Mutating a minibinder against a rosid NADH:flavin oxidoreductase domain

The binder covers a largely hydrophobic surface of helices, strand and loops on its target, a rosid NADH:flavin oxidoreductase/NADH oxidase N-terminal domain-containing protein. Every structure and binding verdict here comes from computation rather than experiment.

Target sequence: MLITNGFDGVEIHGAHGYLIEQFLKDEVNDRTDQYGGSIENRCRFALEIVEATANEIGAHRVGIRLSPFANYNESGDSNPEALGLYMAESLNKYGILYSHMVEPRMKTAGEKCYTPHSLLPMRKAFSGTFLVAGGYGRDDGNKLSCG

Starting 70-residue binder: MSEAEKKFLKEIRKIGGKIHVKFIKENGDSVLEFTPENKKKKIMIRIRMKKDKKSGIYLVVDVEVKKLSN

Predicted complex (target, then binder):
Amino acid sequence: MLITNGFDGVEIHGAHGYLIEQFLKDEVNDRTDQYGGSIENRCRFALEIVEATANEIGAHRVGIRLSPFANYNESGDSNPEALGLYMAESLNKYGILYSHMVEPRMKTAGEKCYTPHSLLPMRKAFSGTFLVAGGYGRDDGNKLSCG
Amino acid sequence: MSEAEKKFLKEIRKIGGKIHVKFIKENGDSVLEFTPENKKKKIMIRIRMKKDKKSGIYLVVDVEVKKLSN
């Protein structure tokens, strides 16, 4: 049996303003058909791609990258926690290997670091391997006590 | 967003209704093919993606609109 290396697997890119994210986020997706409007409809495009990919190459070779909280300068989504949770729950149907979500950015409000958002609901909801991409805790000359 | 991705969004709006998606491996690339379930529309939109070695993510490198003539 030959073991194929990592080029047989795919990470589907649904983050950072890429094509799939254009369907997910309600500030960008203005469609009026079954691919726009409700969270269910906006997520449909991404979920159909995940399903097609998993059917062709095997779900164990599929991961997805999402950033529900990202792109604050681009006006992302009006309810990013609900969007992320719906995706996490829906992805369970396809049995994919992992979900890779970008942490919310940390904000500085005076002397405090904080974020009003959390990936915990998505982590709890997703049954596969849940990976977190750092919201980036860089400390480059302004040391913050976040923790 | 790239010009290819803008082209895709423009073309997919024209289809309307349910879209069938198929994933294909082609010469080391990943390809998504989008066809309407409405059989009166003889069109296919193909997105070609190549793996970006730095990120490991497949990035759109080409979008083609094909007319199905059979």
């Amino acid at each position: 049996m030959l073991i194929t290396n990592g080029f047989d697997g795919v990470e589907i890119h649904g983050a950072h303003g890429y094509l799939i994210e254009q369907f997910l986020k309600d500030e960008v997706n203005d469609r009026t058909d079954q691919y726009g409007g409700s969270i269910e409809n906006r997520c449909r495009f991404a979920l159909e791609i995940v399903e097609a990919t998993a059917n062709e190459i095997g779900a164990h070779r599929v991961g997805i990258r999402l950033s529900p909280f990202a792109n604050y300068n681009e006006s992302g989504d009006s309810n990013p926690e609900a969007l992320g949770l719906y995706m996490a729950e829906s992805l369970n149907k396809y049995g994919i290997l992992y979900s890779h979500m970008v942490e919310p950015r940390m904000k500085t409000a005076g002397e405090k670091c904080y974020t009003p958002h959390s990936l915990l609901p998505m982590r709890k909801a997703f049954s596969g391997t849940f990976l977190v991409a750092g919201g980036y805790g860089r400390d480059d000359g302004n040391k913050l006590s976040c923790g | 967003m790239s010009e290819a991705e803008k082209k895709f969004l423009k073309e997919i709006r024209k289809i309307g209704g349910k879209i069938h998606v198929k994933f294909i491996k082609e010469n080391g690339d990943s390809v998504l093919e989008f066809t309407p379930e409405n059989k009166k529309k003889k069109i296919m939109i193909r997105i070609r993606m190549k793996k970006d070695k730095k990120s490991g993510i497949y990035l759109v490198v080409d979008v083609e609109v094909k007319k199905l003539s059979n």

Mutations are always in the binder. Each candidate is built on, and compared with, the current lead, initially the starting design.

1. Is predicted binding gained or reduced with glutamine in place of Ile57, which rests against target His13? Result: Greatly reduced. The binder cannot be placed reliably, perhaps because a polar amide replaces a hydrophobic contact.

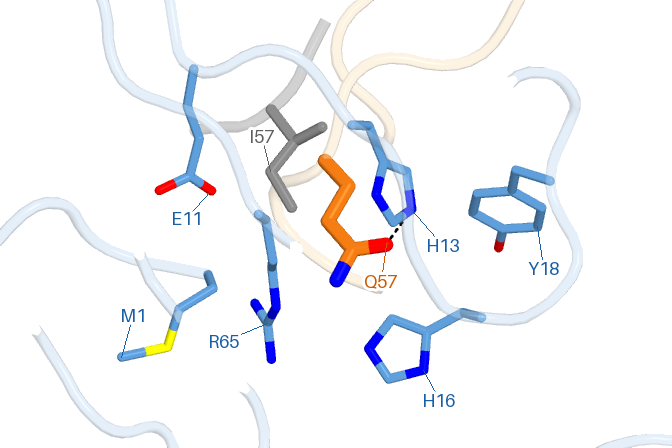
Glutamine replacing Ile57 near target Glu11, His13 and Tyr18, with the old side chain gray, the new orange and target residues blue. The close-ups each come from a single predicted structure, whose polar contacts are dashed; the description keeps to bonds found in a majority of the models.

2. Arg13 forms a salt bridge with target Asp30. Is lysine in its place positive, negative or null for predicted affinity? Result: Positive, most likely, and this becomes the current lead. Lysine keeps the charge but only grazes target Asp30 and Arg31, so the contacts do not explain the gain.

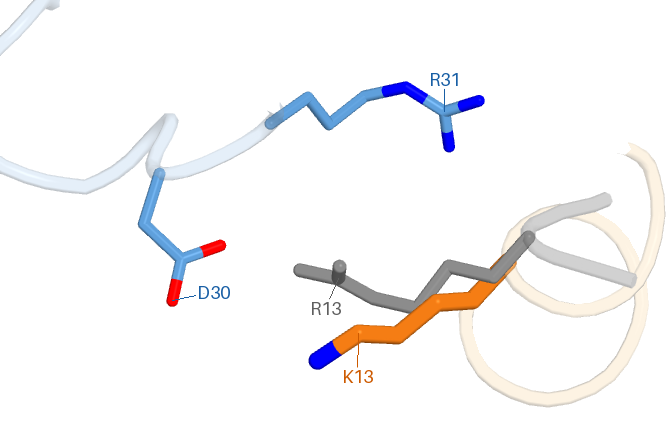
Lysine replacing Arg13, beside target Asp30 and Arg31.

3. Glu5 brushes target Leu2, Tyr18 and Leu19, while Phe34 lies against target Phe45 and Ile49. Is a candidate with leucine in place of Glu5 and tyrosine in place of Phe34 worth synthesizing for tighter binding? Result: No, it is predicted to bind far worse. No dependable pose emerges, and either mutation could be responsible.

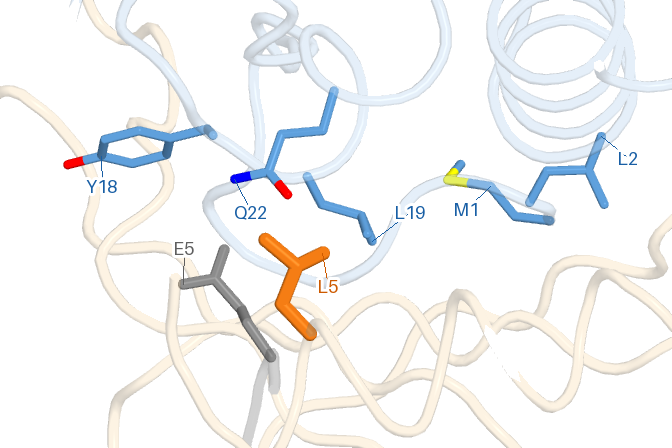
Leucine replacing Glu5, near target Leu2, Tyr18 and Leu19.

4. Is modelled binding gained or reduced with leucine alone in place of Phe34, the neighbor of target Phe45 and Ile49? Result: Sharply reduced. The binder's position becomes uncertain, leaving no contacts to explain why.

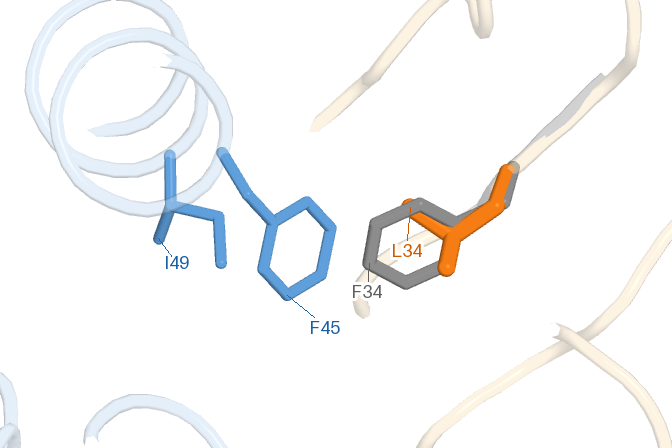
Leucine replacing Phe34, beside target Phe45 and Ile49.

5. Ile12 skims target Phe23 and Arg31, and Lys66 has no lasting target contact. How does threonine in place of Ile12, with glutamate in place of Lys66, rate for predicted affinity? Result: Positive, most likely; both mutations enter the current lead. Thr12 hydrogen-bonds to target Arg31, including through backbone, while Glu66 makes no steady contact. A small hydroxyl side chain plausibly suits this polar loop, though neither mutation is tested alone.

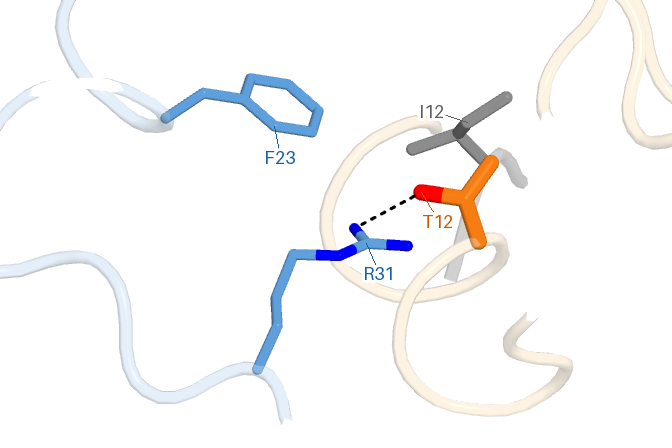
Threonine replacing Ile12, near target Phe23 and Arg31.

6. Phe34 still meets target Phe45 and Ile49. With Thr12 and Glu66 present, is leucine in its place worth synthesizing? Result: Yes, likely worth it; predicted binding improves and this becomes the current lead. Leu34 keeps both partners. Elsewhere, binder Ile45 reaches target Leu19, binder Tyr58 pairs backbones with target Glu11, and binder Leu59 touches that glutamate. The smaller side chain may let the binder settle differently, but candidate 4 shows that the benefit depends on the surrounding sequence.

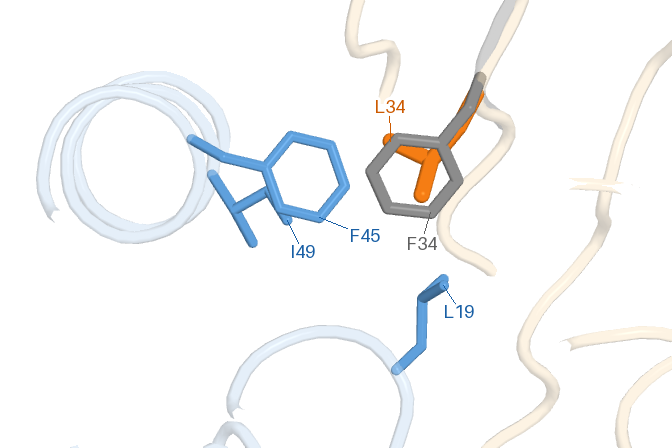
Leucine replacing Phe34, among target Leu19, Phe45 and Ile49.

7. In the current lead, Lys13 forms a salt bridge with target Asp30 and leans on target Arg31. Is predicted binding gained or reduced with glutamine in its place? Result: Greatly reduced. Gln13 retains only the Arg31 contact. Binder Gly17 also loses its backbone hydrogen bond to target Asp33, and binder Lys18 its salt bridge to target Glu48. A positive charge here probably helps anchor the neighboring loop.

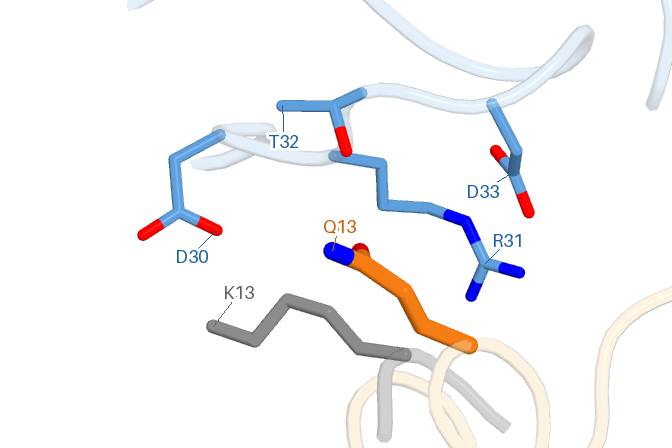
Glutamine replacing Lys13, near target Asp30, Arg31 and Asp33.

8. Met1 sits against target Gln22. Is lysine in its place positive, negative or null for computed affinity? Result: Strongly negative, most likely. No trustworthy pose remains; a charged tip may suit this spot less than methionine's nonpolar one.

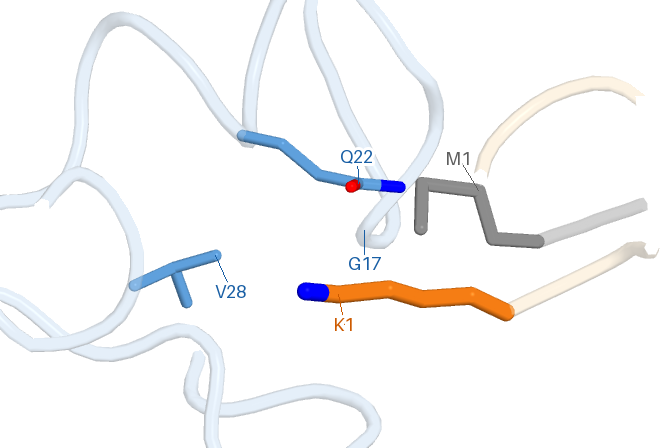
Lysine replacing Met1, near target Gly17, Gln22 and Val28.

9. Ile19 nestles against target Phe23, Tyr35 and Phe45, with a backbone hydrogen bond to Tyr35. Is leucine in its place worth synthesizing? Result: Probably not; predicted binding looks about the same, and Ile19 stays. Leucine preserves all these contacts, suggesting that the aromatic cluster accepts either isomer.

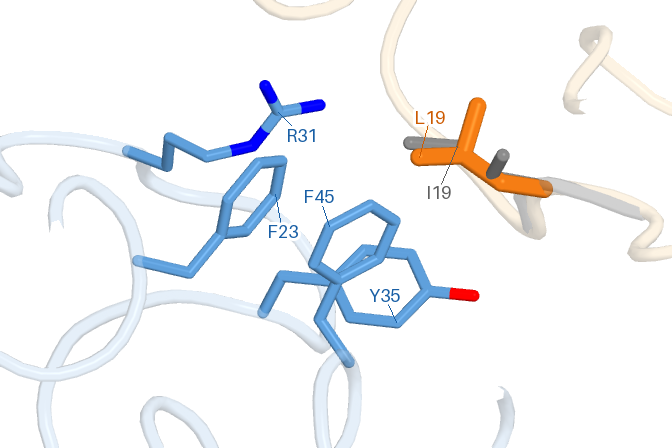
Leucine replacing Ile19, among target Phe23, Tyr35 and Phe45.

10. Leu9 contacts target Leu19, Gln22 and Phe23, and Leu34 contacts target Phe45 and Ile49. Is modelled binding gained or reduced with isoleucine in place of Leu9 and aspartate in place of Leu34? Result: Heavily reduced, with no reliable placement. Burying aspartate's charge against hydrophobic residues is the likelier cause, but the mutations are not separated.

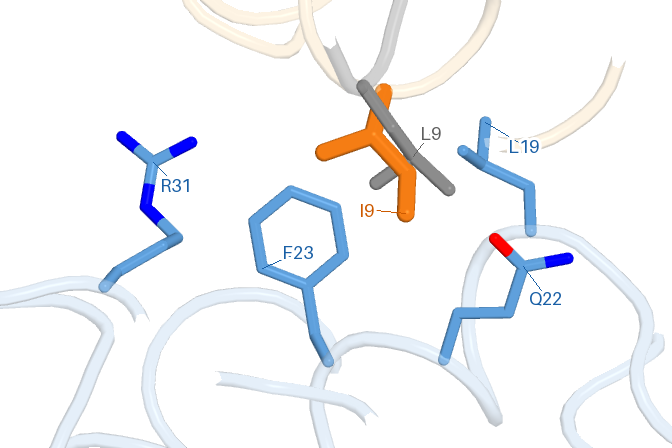
Isoleucine replacing Leu9, near target Leu19, Gln22 and Phe23.

11. Glu5 now touches target Leu19 and hydrogen-bonds to its backbone. How does phenylalanine in its place rate for predicted affinity? Result: Strongly negative, most likely. The pose becomes doubtful, plausibly because the bulky ring cannot supply that hydrogen bond.

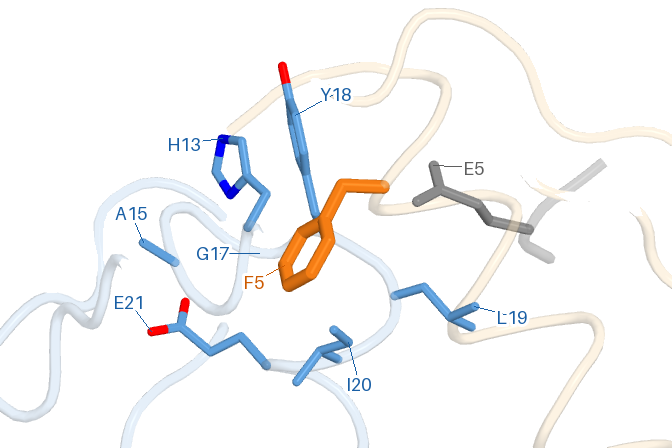
Phenylalanine replacing Glu5, overlaid on the earlier pose near target Tyr18 and Leu19.

12. Binder Phe23 spans target Val10, Thr53, Glu56 and Ile57. Is leucine in its place worth synthesizing? Result: No, it is expected to bind far worse. Leucine keeps the helix contacts but misses target Val10. Binder Gly17, Lys18 and Ile45 also lose their links to target Asp33, Glu48 and Leu19, respectively. The ring's reach probably helps seat the whole binder.

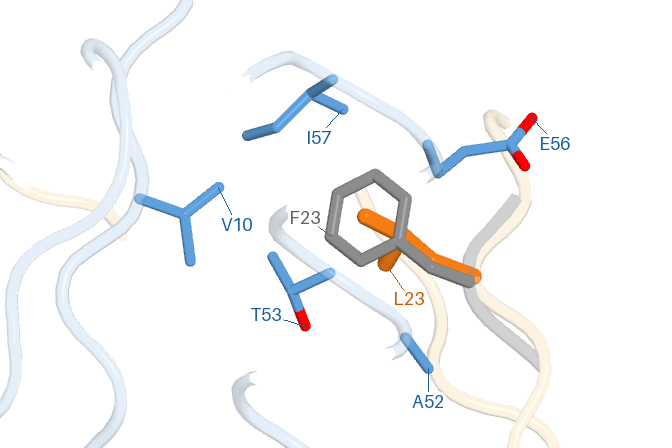
Leucine replacing binder Phe23, near target Val10, Thr53, Glu56 and Ile57.

13. Ser55 lightly touches target Thr4 and Asn5, and Gly56 grazes target Asp8 and Gly9. Is predicted binding gained or reduced with histidine in place of Ser55 and threonine in place of Gly56? Result: Greatly reduced, and the binder shifts. His55 brushes target Asp8, Thr56 makes a backbone hydrogen bond to it, and binder Phe8 gains target Phe45. However, binder Phe23 loses target Val10 and Ile57, and binder Ile57 loses target Ile3. Added bulk at either position may displace these hydrophobic contacts.

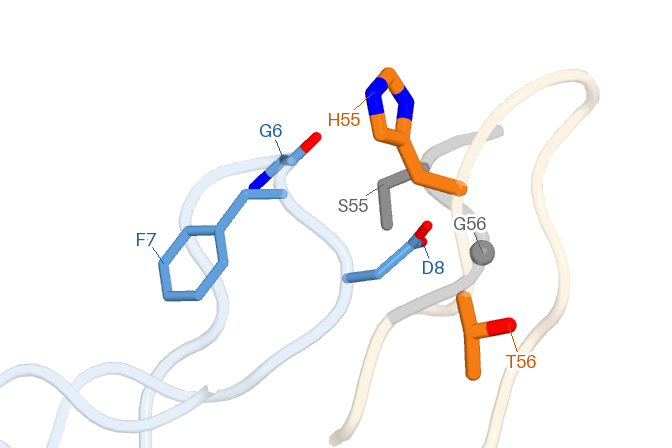
Histidine and threonine replacing Ser55 and Gly56 near target Gly6, Phe7 and Asp8, with the old binder overlaid on the new pose.

14. Ile19 contacts target Phe23, Tyr35 and Phe45 and makes a backbone hydrogen bond to Tyr35. Is proline in its place positive, negative or null for modelled affinity? Result: Strongly negative, most likely. No convincing pose forms. Unlike isoleucine and leucine, proline lacks a backbone NH and may distort the strand.

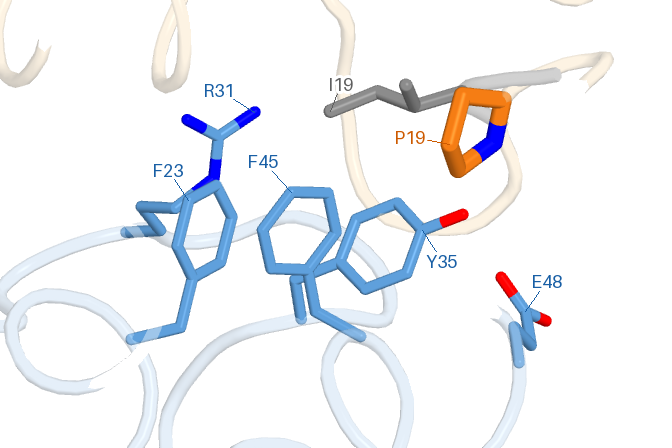
Proline replacing Ile19, overlaid on the earlier pose near target Phe23, Tyr35 and Phe45.

15. Is tyrosine in place of Leu34, which lies against target Phe45 and Ile49, worth synthesizing? Result: No, predicted binding is far worse and the placement is unreliable. Since phenylalanine can occupy this site, the extra hydroxyl may be the trouble, adding length and polarity to a hydrophobic contact.

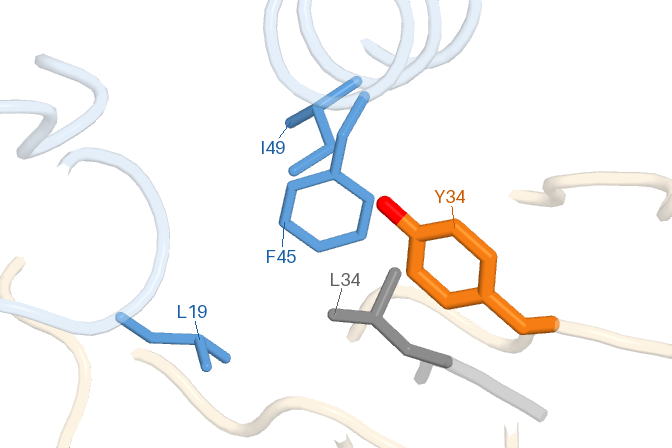
Tyrosine replacing Leu34, among target Leu19, Phe45 and Ile49.

16. Is computed binding gained or reduced with tyrosine in place of Glu5, which touches target Leu19 and hydrogen-bonds to its backbone? Result: Sharply reduced, with no dependable pose. Tyrosine can hydrogen-bond, but its rigid ring probably cannot reproduce glutamate's geometry.

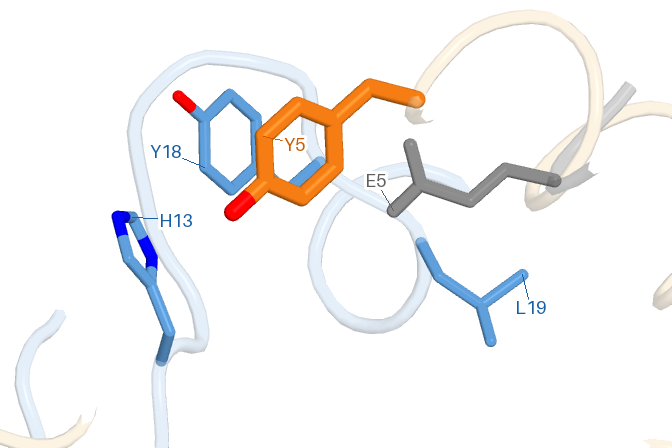
Tyrosine replacing Glu5, overlaid on the earlier pose near target His13, Tyr18 and Leu19.

17. Lys18 forms a salt bridge with target Glu48. How does serine in its place rate for predicted affinity? Result: Strongly negative, most likely. The binder's placement becomes uncertain, presumably because short, neutral serine cannot maintain the charge pair.

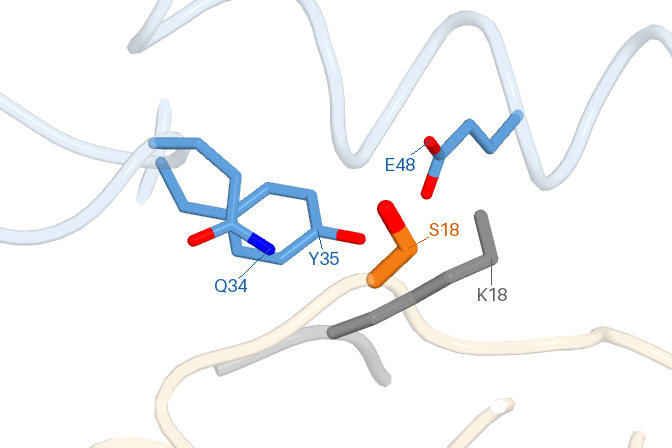
Serine replacing Lys18, near target Gln34, Tyr35 and Glu48.

The best design is candidate 6, carrying Thr12, Lys13, Leu34 and Glu66. Its modelled interface is confident, and it is predicted to bind far better than the start.

Final sequence: MSEAEKKFLKETKKIGGKIHVKFIKENGDSVLELTPENKKKKIMIRIRMKKDKKSGIYLVVDVEVEKLSN

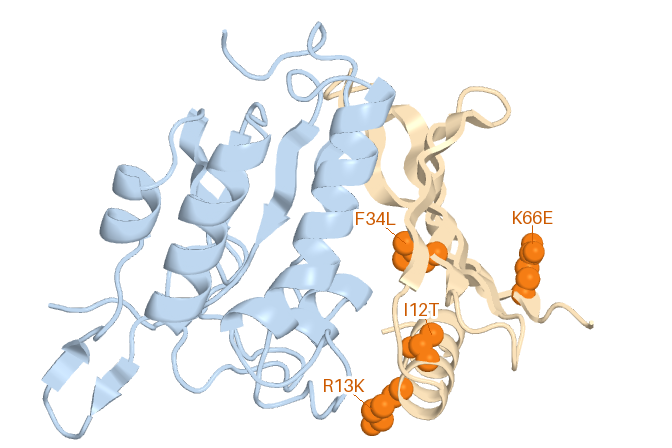
The final complex, with the target pale blue, the binder pale orange and side chains differing from the start as orange spheres.

The predictions favor a hydrophobic center. Binder position 19 takes isoleucine or leucine against target Phe23, Tyr35 and Phe45, and binder Phe23 bridges target Val10 and the neighboring helix. Binder Leu34 suits target Phe45 and Ile49, though only with Thr12 and Glu66 present. Binder Met1 and Ile57 appear best left nonpolar. Binder Phe8, Leu9, Val21 and Leu32 add packing, and Tyr58 pairs with the target's backbone, but none is tested alone.

Around this center, the predictions favor positive charges at binder positions 13 and 18, facing target Asp30 and Glu48, glutamate at 5 for the backbone of target Leu19, and possibly threonine at 12 for target Arg31. They disfavor aromatic rings at binder position 5, neutral replacements for those lysines, proline at 19, leucine at 23, tyrosine and probably aspartate at 34, and enlarging 55 and 56 together.